# Fitting a nanobody loop to a strand and a helix

A protein surface made of a β-strand beside a helix poses a double chemical problem. Exposed backbone groups need hydrogen-bond partners to replace water, while nonpolar side chains need neighbours of complementary shape. Here a nanobody (VHH) meets such a site on a Corynebacterium sugar phosphate isomerase/epimerase.

Target sequence: MNIILSGTFTTRQDFFTLLGRAVWGVERSAPTNLDGMVDLIRESGLSSITVTGSWQVDTLDSERIEEVCDDLDVALKLNF

Starting nanobody: QVQLQESGGGLVQTGGSLRLSCKASGRTFSIKAMAWSRQAPGKQREFVASILIETGSTYYSGSVKGRFTVSRDNAKETVYLQMNDLKPEDSAVYYCAAHEVAIITDNPNSADYWGRGTQVTVSS

Computed backbone of the complex, before any changes:
């Protein structure tokens, strides 16, 4: 599964919300934390995430998101 | 609510072309992405192509890449699927879908709105 998320990402929750909509659709609530993101990746067979638009998520949360993707072998491309 | 209506399906010979249209009506300003999916008898629904409304960015499944083109008119209420070099395995009901968030996903079940479908039949 390969996804593209587009928008202005100010908080990590902005990212989790679009990630949940892309992978789980409307029938399941999006992740609210990194453990929820891990569960989403493990359940879905997600291979890559491309983020376009504006990435303004703080450095610590960005690093955590990148680490989760790296640990779970998901290709993450941020537009910063 | 948003309503989606597909048109342009029909019967065509192998190697032929068709152009599908999907017209959105209702709260159309809330639509951020539109997609095409298809379902053949006895098969799972599969992703075909999608377009982000604001940027015009497109994505295609591997099976249609290079043959199909998704586009949008200036009114931003109609999306097209130009299908060239059609093959018998392209025969399916084609569904238009819309998202209220700006995503491209190959999960065919994630959309907020669905059209009723239009039949495409490619004869050998």
């Amino acid at each position: 599964m390969n996804i593209i998320l587009s928008g202005t990402f100010t908080t990590r929750q902005d990212f989790f919300t679009l990630l949940g909509r892309a992978v789980w659709g409307v029938e399941r609530s999006a992740p609210t934390n990194l453990d929820g993101m891990v569960d989403l990746i493990r359940e879905s067979g997600l291979s890559s995430i491309t983020v376009t638009g504006s990435w303004q998520v703080d450095t610590l949360d960005s690093e955590r998101i990148e680490e989760v993707c790296d640990d779970l072998d998901v290709a993450l491309k941020l537009n910063f | 609510q948003v309503q989606l209506q597909e048109s342009g399906g029909g019967l065509v010979q192998t190697g032929g072309s068709l152009r599908l249209s999907c017209k959105a009506s209702g709260r159309t300003f809330s639509i951020k992405a539109m997609a095409w999916s298809r379902q053949a008898p006895g098969k799972q629904r599969e992703f075909v192509a999608s377009i982000l409304i604001e940027t015009g960015s497109t994505y295609y499944s591997g099976s249609v890449k290079g043959r199909f083109t998704v586009s949008r008119d200036n009114a931003k209420e109609t999306v097209y699927l130009q299908m060239n070099d059609l093959k018998p395995e392209d025969s399916a009901v084609y569904y238009c879908a819309a998202h209220e968030v700006a995503i491209i996903t190959d999960n065919p079940n994630s959309a907020d709105y669905w059209g009723r479908g239009t039949q495409v039949t490619v004869s050998s």

Numbering runs sequentially along each chain and follows no antibody scheme. All edits are in the binder, and every residue discussed from position 100 onward lies in its third binding loop, CDR3. Each variant is compared with the template, the best design so far. All structures and outcomes come from computational prediction, and real binding may differ.

## Variant 1: V101G, T105A, S110D

Val101 rests against target Arg21, Thr105 hydrogen-bonds to the backbone of target Ala22, and Ser110 grazes the helix end and following loop. With V101G, T105A and S110D, predicted binding is far weaker, and no reliable complex emerges. Lost packing and the missing threonine hydroxyl are plausible causes, but their effects cannot be separated.

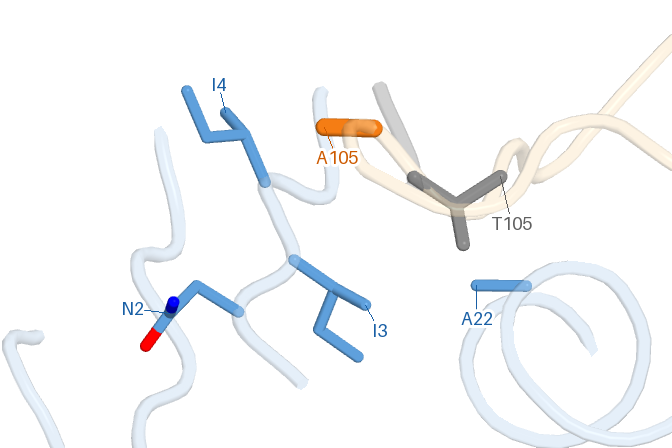
T105A is laid onto the earlier design's pose, with the old side chain gray, the new one orange, and target Asn2, Ile3, Ile4 and Ala22 blue. Here and below, any dashes link polar atoms that lie close in one sampled model; the text counts only contacts that most of the models share.

## Variant 2: D106E

Asp106 lies against Met1, at the start of the target strand. D106E keeps the charge and adds a methylene group. Predicted affinity rises sharply. Glu106 holds no steady target contact, although Asn109 gains a backbone hydrogen bond with target Val26. The benefit may therefore be indirect. This variant becomes the template.

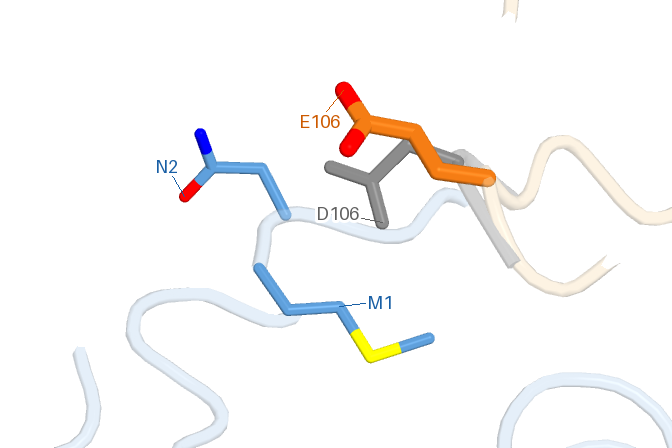
D106E is shown with target Met1 and Asn2.

## Variant 3: Y59L, T105E, S110A

Y59L replaces a CDR2 ring that leans on target Ile4, T105E replaces the hydroxyl bonded to target Ala22, and S110A alters a marginal contact. The variant is predicted to bind far worse and has no dependable placement. Glutamate cannot donate threonine's hydrogen bond, which may contribute.

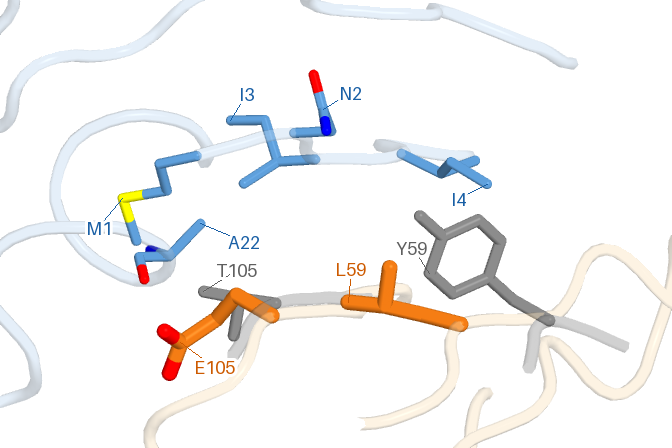
T105E and Y59L are shown with target Met1 to Ile4 and Ala22.

## Variant 4: I104T, N107L, A111S

Ile104 pairs backbone to backbone with target Ile4, Asn107 hydrogen-bonds to the backbone of target Val23, and Ala111 brushes target Val26. After I104T, N107L and A111S, predicted affinity falls steeply. Thr104 keeps the pairing, and Leu107 touches target Met1, Val23 and Leu46. Glu106 gains bonds to target Asn2, but those to Val23 and Val26 disappear. The new contacts apparently do not repay the losses.

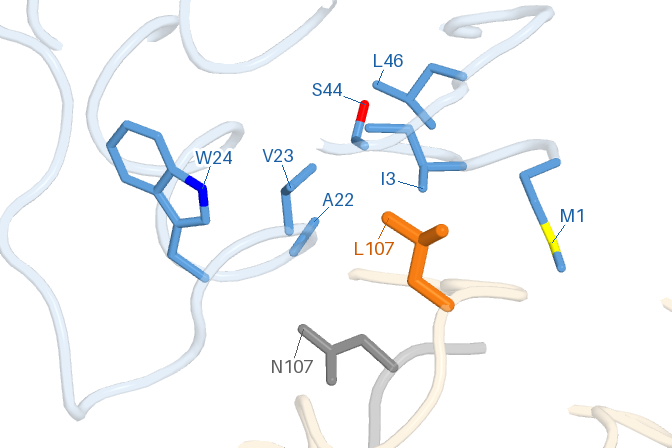
N107L is shown with target Met1, Val23, Leu46 and their neighbours.

## Variant 5: K32Q, I103V, N107D

K32Q changes a CDR1 residue with no lasting target contact. I103V shortens a side chain nestled among target Leu5, Leu18, Arg21 and Ala22, and N107D replaces the amide bonded to target Val23. Predicted binding is much weaker, and the binding geometry is uncertain. Reduced nonpolar packing and a lost hydrogen-bond donor could both matter.

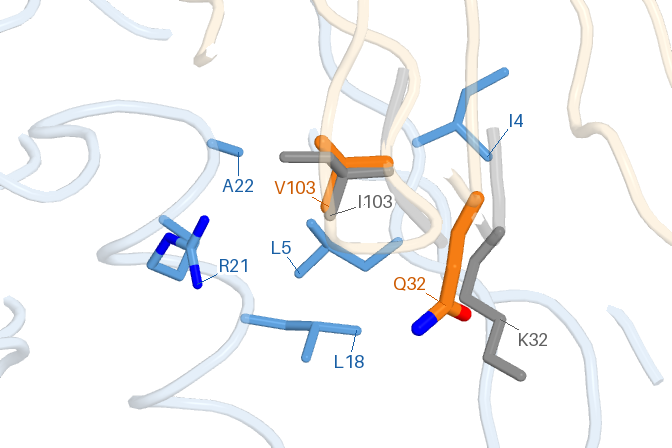
I103V and K32Q are shown with target Ile4, Leu5, Leu18, Arg21 and Ala22.

## Variant 6: L52Q, T105S

L52Q makes polar a CDR2 residue that skims target Ser6, while T105S removes a methyl group beside target Ala22. The pair is predicted to bind far worse. Yet Ser105 keeps the hydrogen bond and packing, and binder Gln52 lightly touches target Ile4 and Ser6. These contacts do not explain the loss.

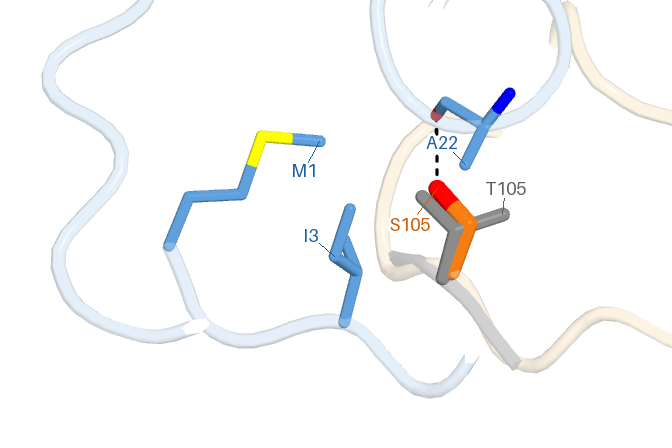
T105S is shown with target Met1, Ile3 and Ala22.

## Variant 7: S30D, I103V, N107D

S30D, at a CDR1 position without a steady partner, joins I103V between the target's strand and helix and N107D at the bond to target Val23. Predicted affinity falls a long way. Val103 no longer reaches target Arg21, and Asp107 exchanges its hydrogen bond for contact with target Met1. Glu106 bonds to target Asn2 while Asn109 releases Val26. Valine may be too short, and aspartate cannot donate to a backbone carbonyl.

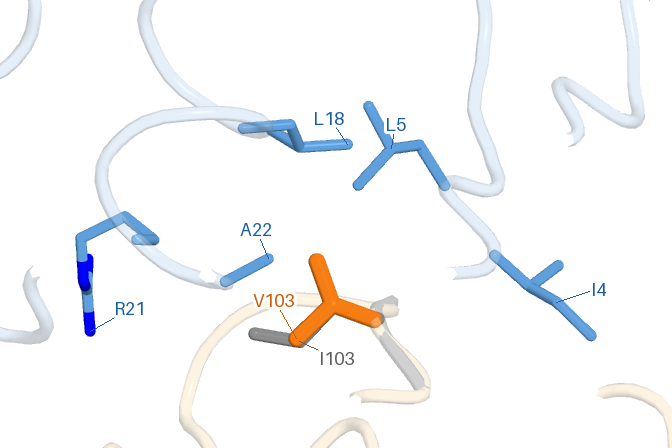
I103V is shown with target Ile4, Leu5, Leu18, Arg21 and Ala22.

## Variant 8: I103Y

Ile103 bridges Leu5 on the target strand and Leu18, Arg21 and Ala22 on the helix. With I103Y alone, predicted binding is far weaker. Tyrosine retains the helix contacts but loses Leu5, and nearby contacts rearrange, with Val101 moving from target Arg21 to Leu18. A flat ring with a polar tip probably fits this nonpolar space less well than isoleucine.

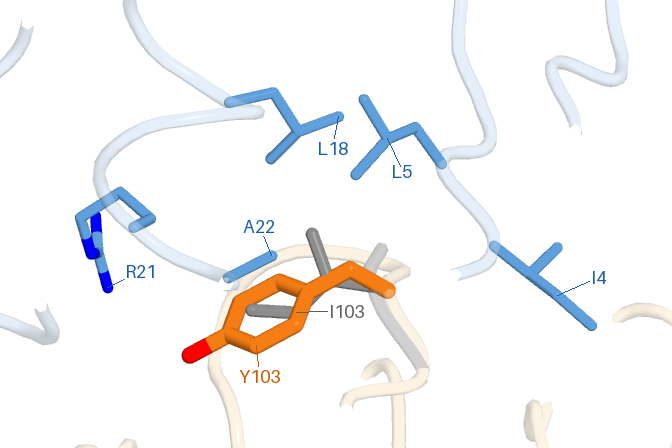
I103Y is shown with target Ile4, Leu5, Leu18, Arg21 and Ala22.

## Variant 9: A102P, I104L, N107D

Ala102 and Ile104 form backbone hydrogen bonds with target Ser6 and Ile4, and Asn107 bonds to target Val23. Combining A102P, I104L and N107D lowers predicted affinity greatly, leaving no trustworthy pose. The lost donor at 107 may contribute, but no edit is isolated.

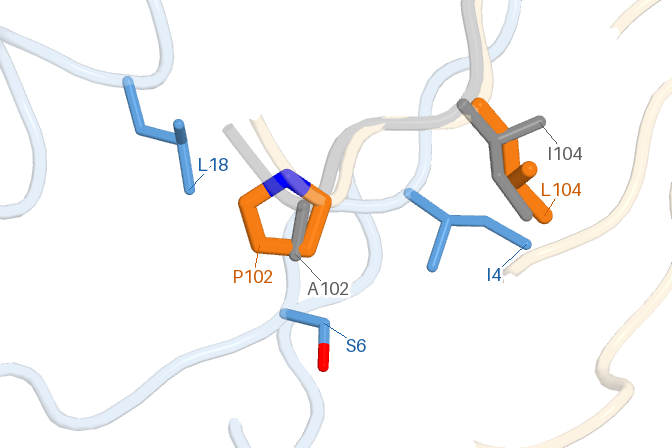
A102P and I104L are shown with target Ile4, Ser6 and Leu18.

## Variant 10: A102Y, A111D

A102Y enlarges the residue against target Ser6, and A111D adds charge where alanine grazes target Val26. The variant is predicted to bind much worse and cannot be placed with confidence. Crowding beside the strand or a poorly accommodated carboxylate could be responsible.

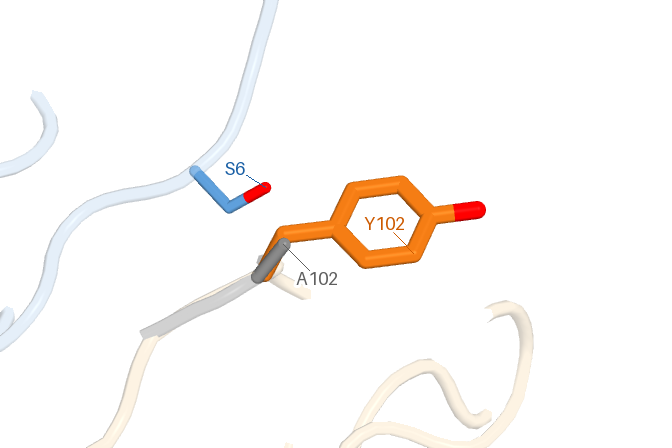
A102Y is shown with target Ser6.

## Variant 11: L52T, A102I, S110Y

L52T and A102I alter residues that respectively skim and pair with target Ser6, while S110Y enlarges one that brushes the target helix end. Predicted binding is far weaker, with no well-defined complex. Added bulk at 102 or 110 may obstruct the loop's approach.

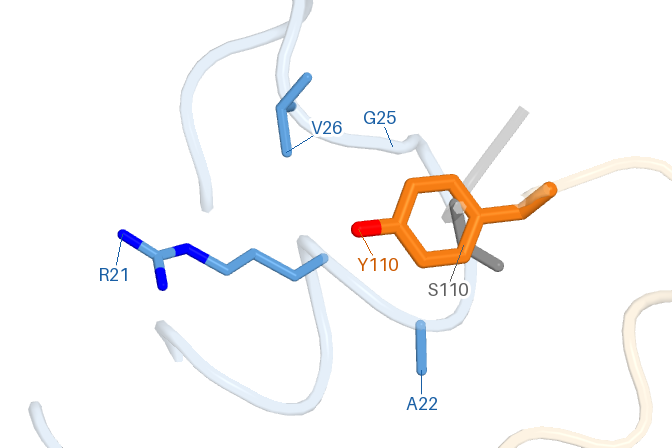
S110Y is shown with target Arg21, Ala22, Gly25 and Val26.

## Variant 12: A102L, N109Y

A102L and N109Y change residues whose backbones bond to target Ser6 and Val26, respectively. Predicted affinity falls. Leu102 preserves the Ser6 contacts and Glu106 gains bonds to target Asn2, but Tyr109 loses hold of the target. Leucine evidently can fit, though either larger side chain may strain the loop.

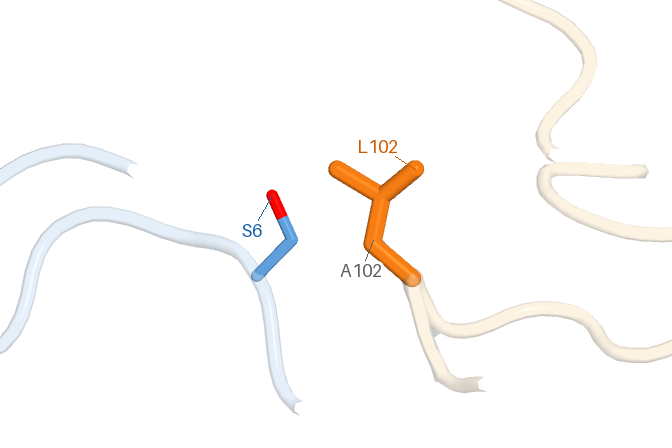
A102L is shown with target Ser6.

## Variant 13: I103W, I104N

I103W puts a double ring where isoleucine meets target Leu5 and Leu18, and I104N makes the neighbour of target Ile4 polar. The result is predicted to bind far worse, and its pose is unresolved. Overfilling one nonpolar contact while weakening another is a reasonable interpretation.

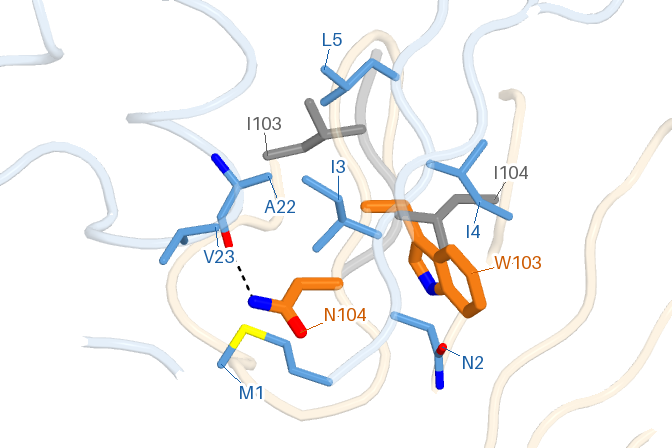
I103W and I104N are shown with target Met1 to Leu5, Ala22 and Val23.

## Variant 14: N109G, A111G, D112S

Asn109 bonds to target Val26, Ala111 brushes it, and Asp112 forms a salt bridge with target Arg21. N109G, A111G and D112S leave predicted binding essentially unchanged. The bond and bridge vanish, while Val101 gains contact with target Leu18 and Glu106 bonds to the backbone of target Asn2. These changes may offset one another. The template still carries only D106E.

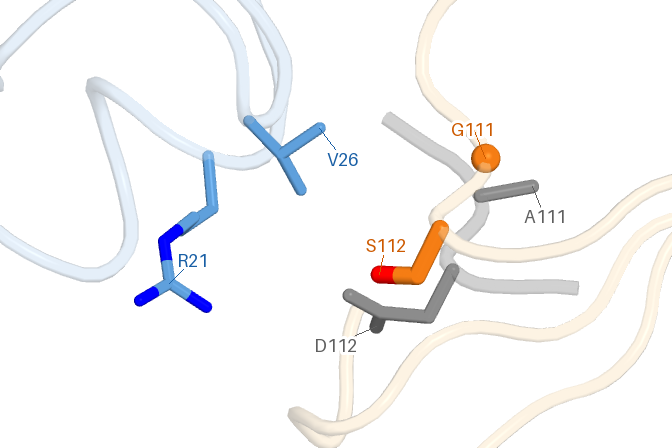
D112S and A111G are shown with target Arg21 and Val26.

## Variant 15: S57I, A102P

S57I changes a CDR2 serine with no stable target contact, and A102P changes the alanine paired with target Ser6. Predicted binding is stronger. Binder Ile57 reaches target Thr52, and Pro102 keeps the backbone bond, since its carbonyl remains an acceptor. Val101 gains target Leu18, Glu106 engages target Met1 and Asn2, and Asn109 releases target Val26. Extra packing and a stiffer loop may both help. Both edits enter the template.

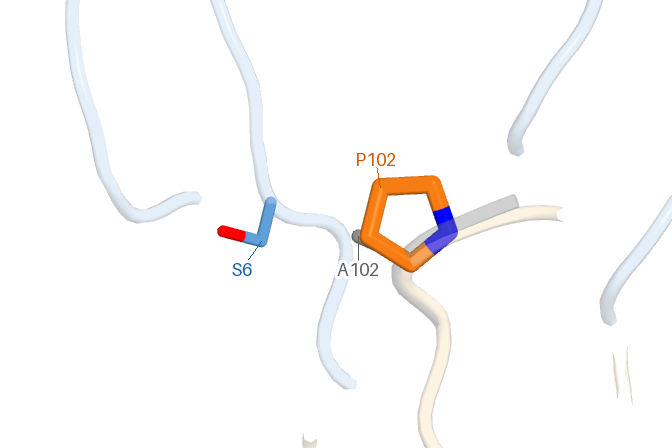
A102P is shown with target Ser6.

## Variant 16: V101T, P102S, I104W

Val101 lies against target Leu18 and Arg21, while Pro102 and Ile104 pair with the target strand. With V101T, P102S and I104W, predicted affinity falls sharply. Those contacts persist, and others appear, including Trp104 against target Asn2 and Ile3. However, binder Ile57 leaves target Thr52, and binder Tyr59 loses its hydrogen bond to target Asn2. The large indole may push CDR2 away.

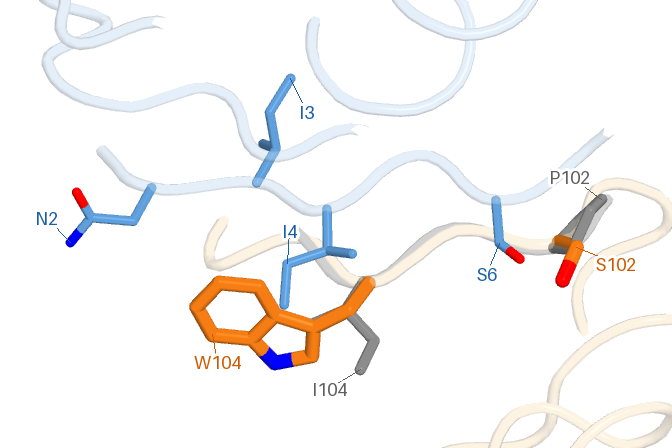
P102S and I104W are shown with target Asn2, Ile3, Ile4 and Ser6.

## Variant 17: E100D, S110V, D112S

Glu100 has no steady partner, Ser110 grazes the target helix end, and Asp112 pairs with the charge of target Arg21. With E100D, S110V and D112S, the nanobody is predicted to bind better. Asp100 takes over the salt bridge, Ser112 hydrogen-bonds to the same arginine, and Val110 settles against target Gly25. This rearrangement probably serves Arg21 better while adding packing. All three edits are kept.

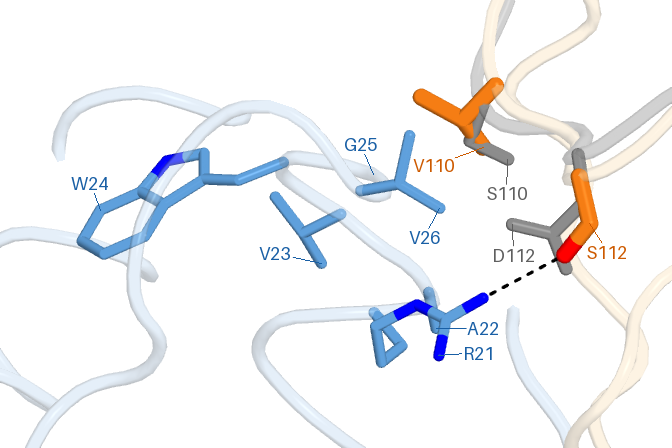
S110V and D112S are shown with target Arg21 to Val26.

## What the target asks of a binder

Variant 17 is the best design overall. It carries S57I, E100D, A102P, D106E, S110V and D112S, has a confidently modelled interface, and is predicted to bind far better than the start.

Final nanobody: QVQLQESGGGLVQTGGSLRLSCKASGRTFSIKAMAWSRQAPGKQREFVASILIETGITYYSGSVKGRFTVSRDNAKETVYLQMNDLKPEDSAVYYCAAHDVPIITENPNVASYWGRGTQVTVSS

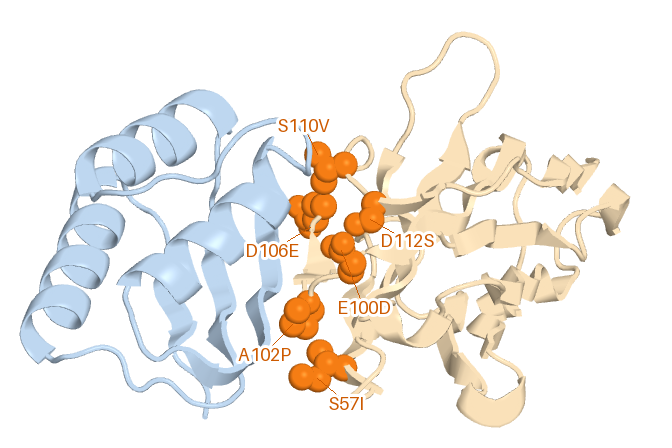
The final complex is shown with the target pale blue, the binder pale orange, and side chains that differ from the start as orange spheres.

The predictions favor a CDR3 that pairs with the target strand, joining the backbones of binder positions 102, 104 and 106 to target Ser6, Ile4 and Asn2. They favor compact proline or alanine at 102, isoleucine at 104, and aliphatic Val101 and Ile103 against the helix. The clearest preferences, from single edits, are isoleucine over tyrosine at 103 and glutamate over aspartate at 106.

Around this core, the favored design offers the donors Thr105 and Asn107 to the helix backbone, Asp100 and Ser112 to target Arg21, and Val110 to target Gly25. Binder Ile57 and Tyr59 add packing from CDR2. Mostly through combined edits, the predictions argue against aromatic bulk at 102 to 104, polar replacements for the core's nonpolar side chains, and acids at 105 or 107.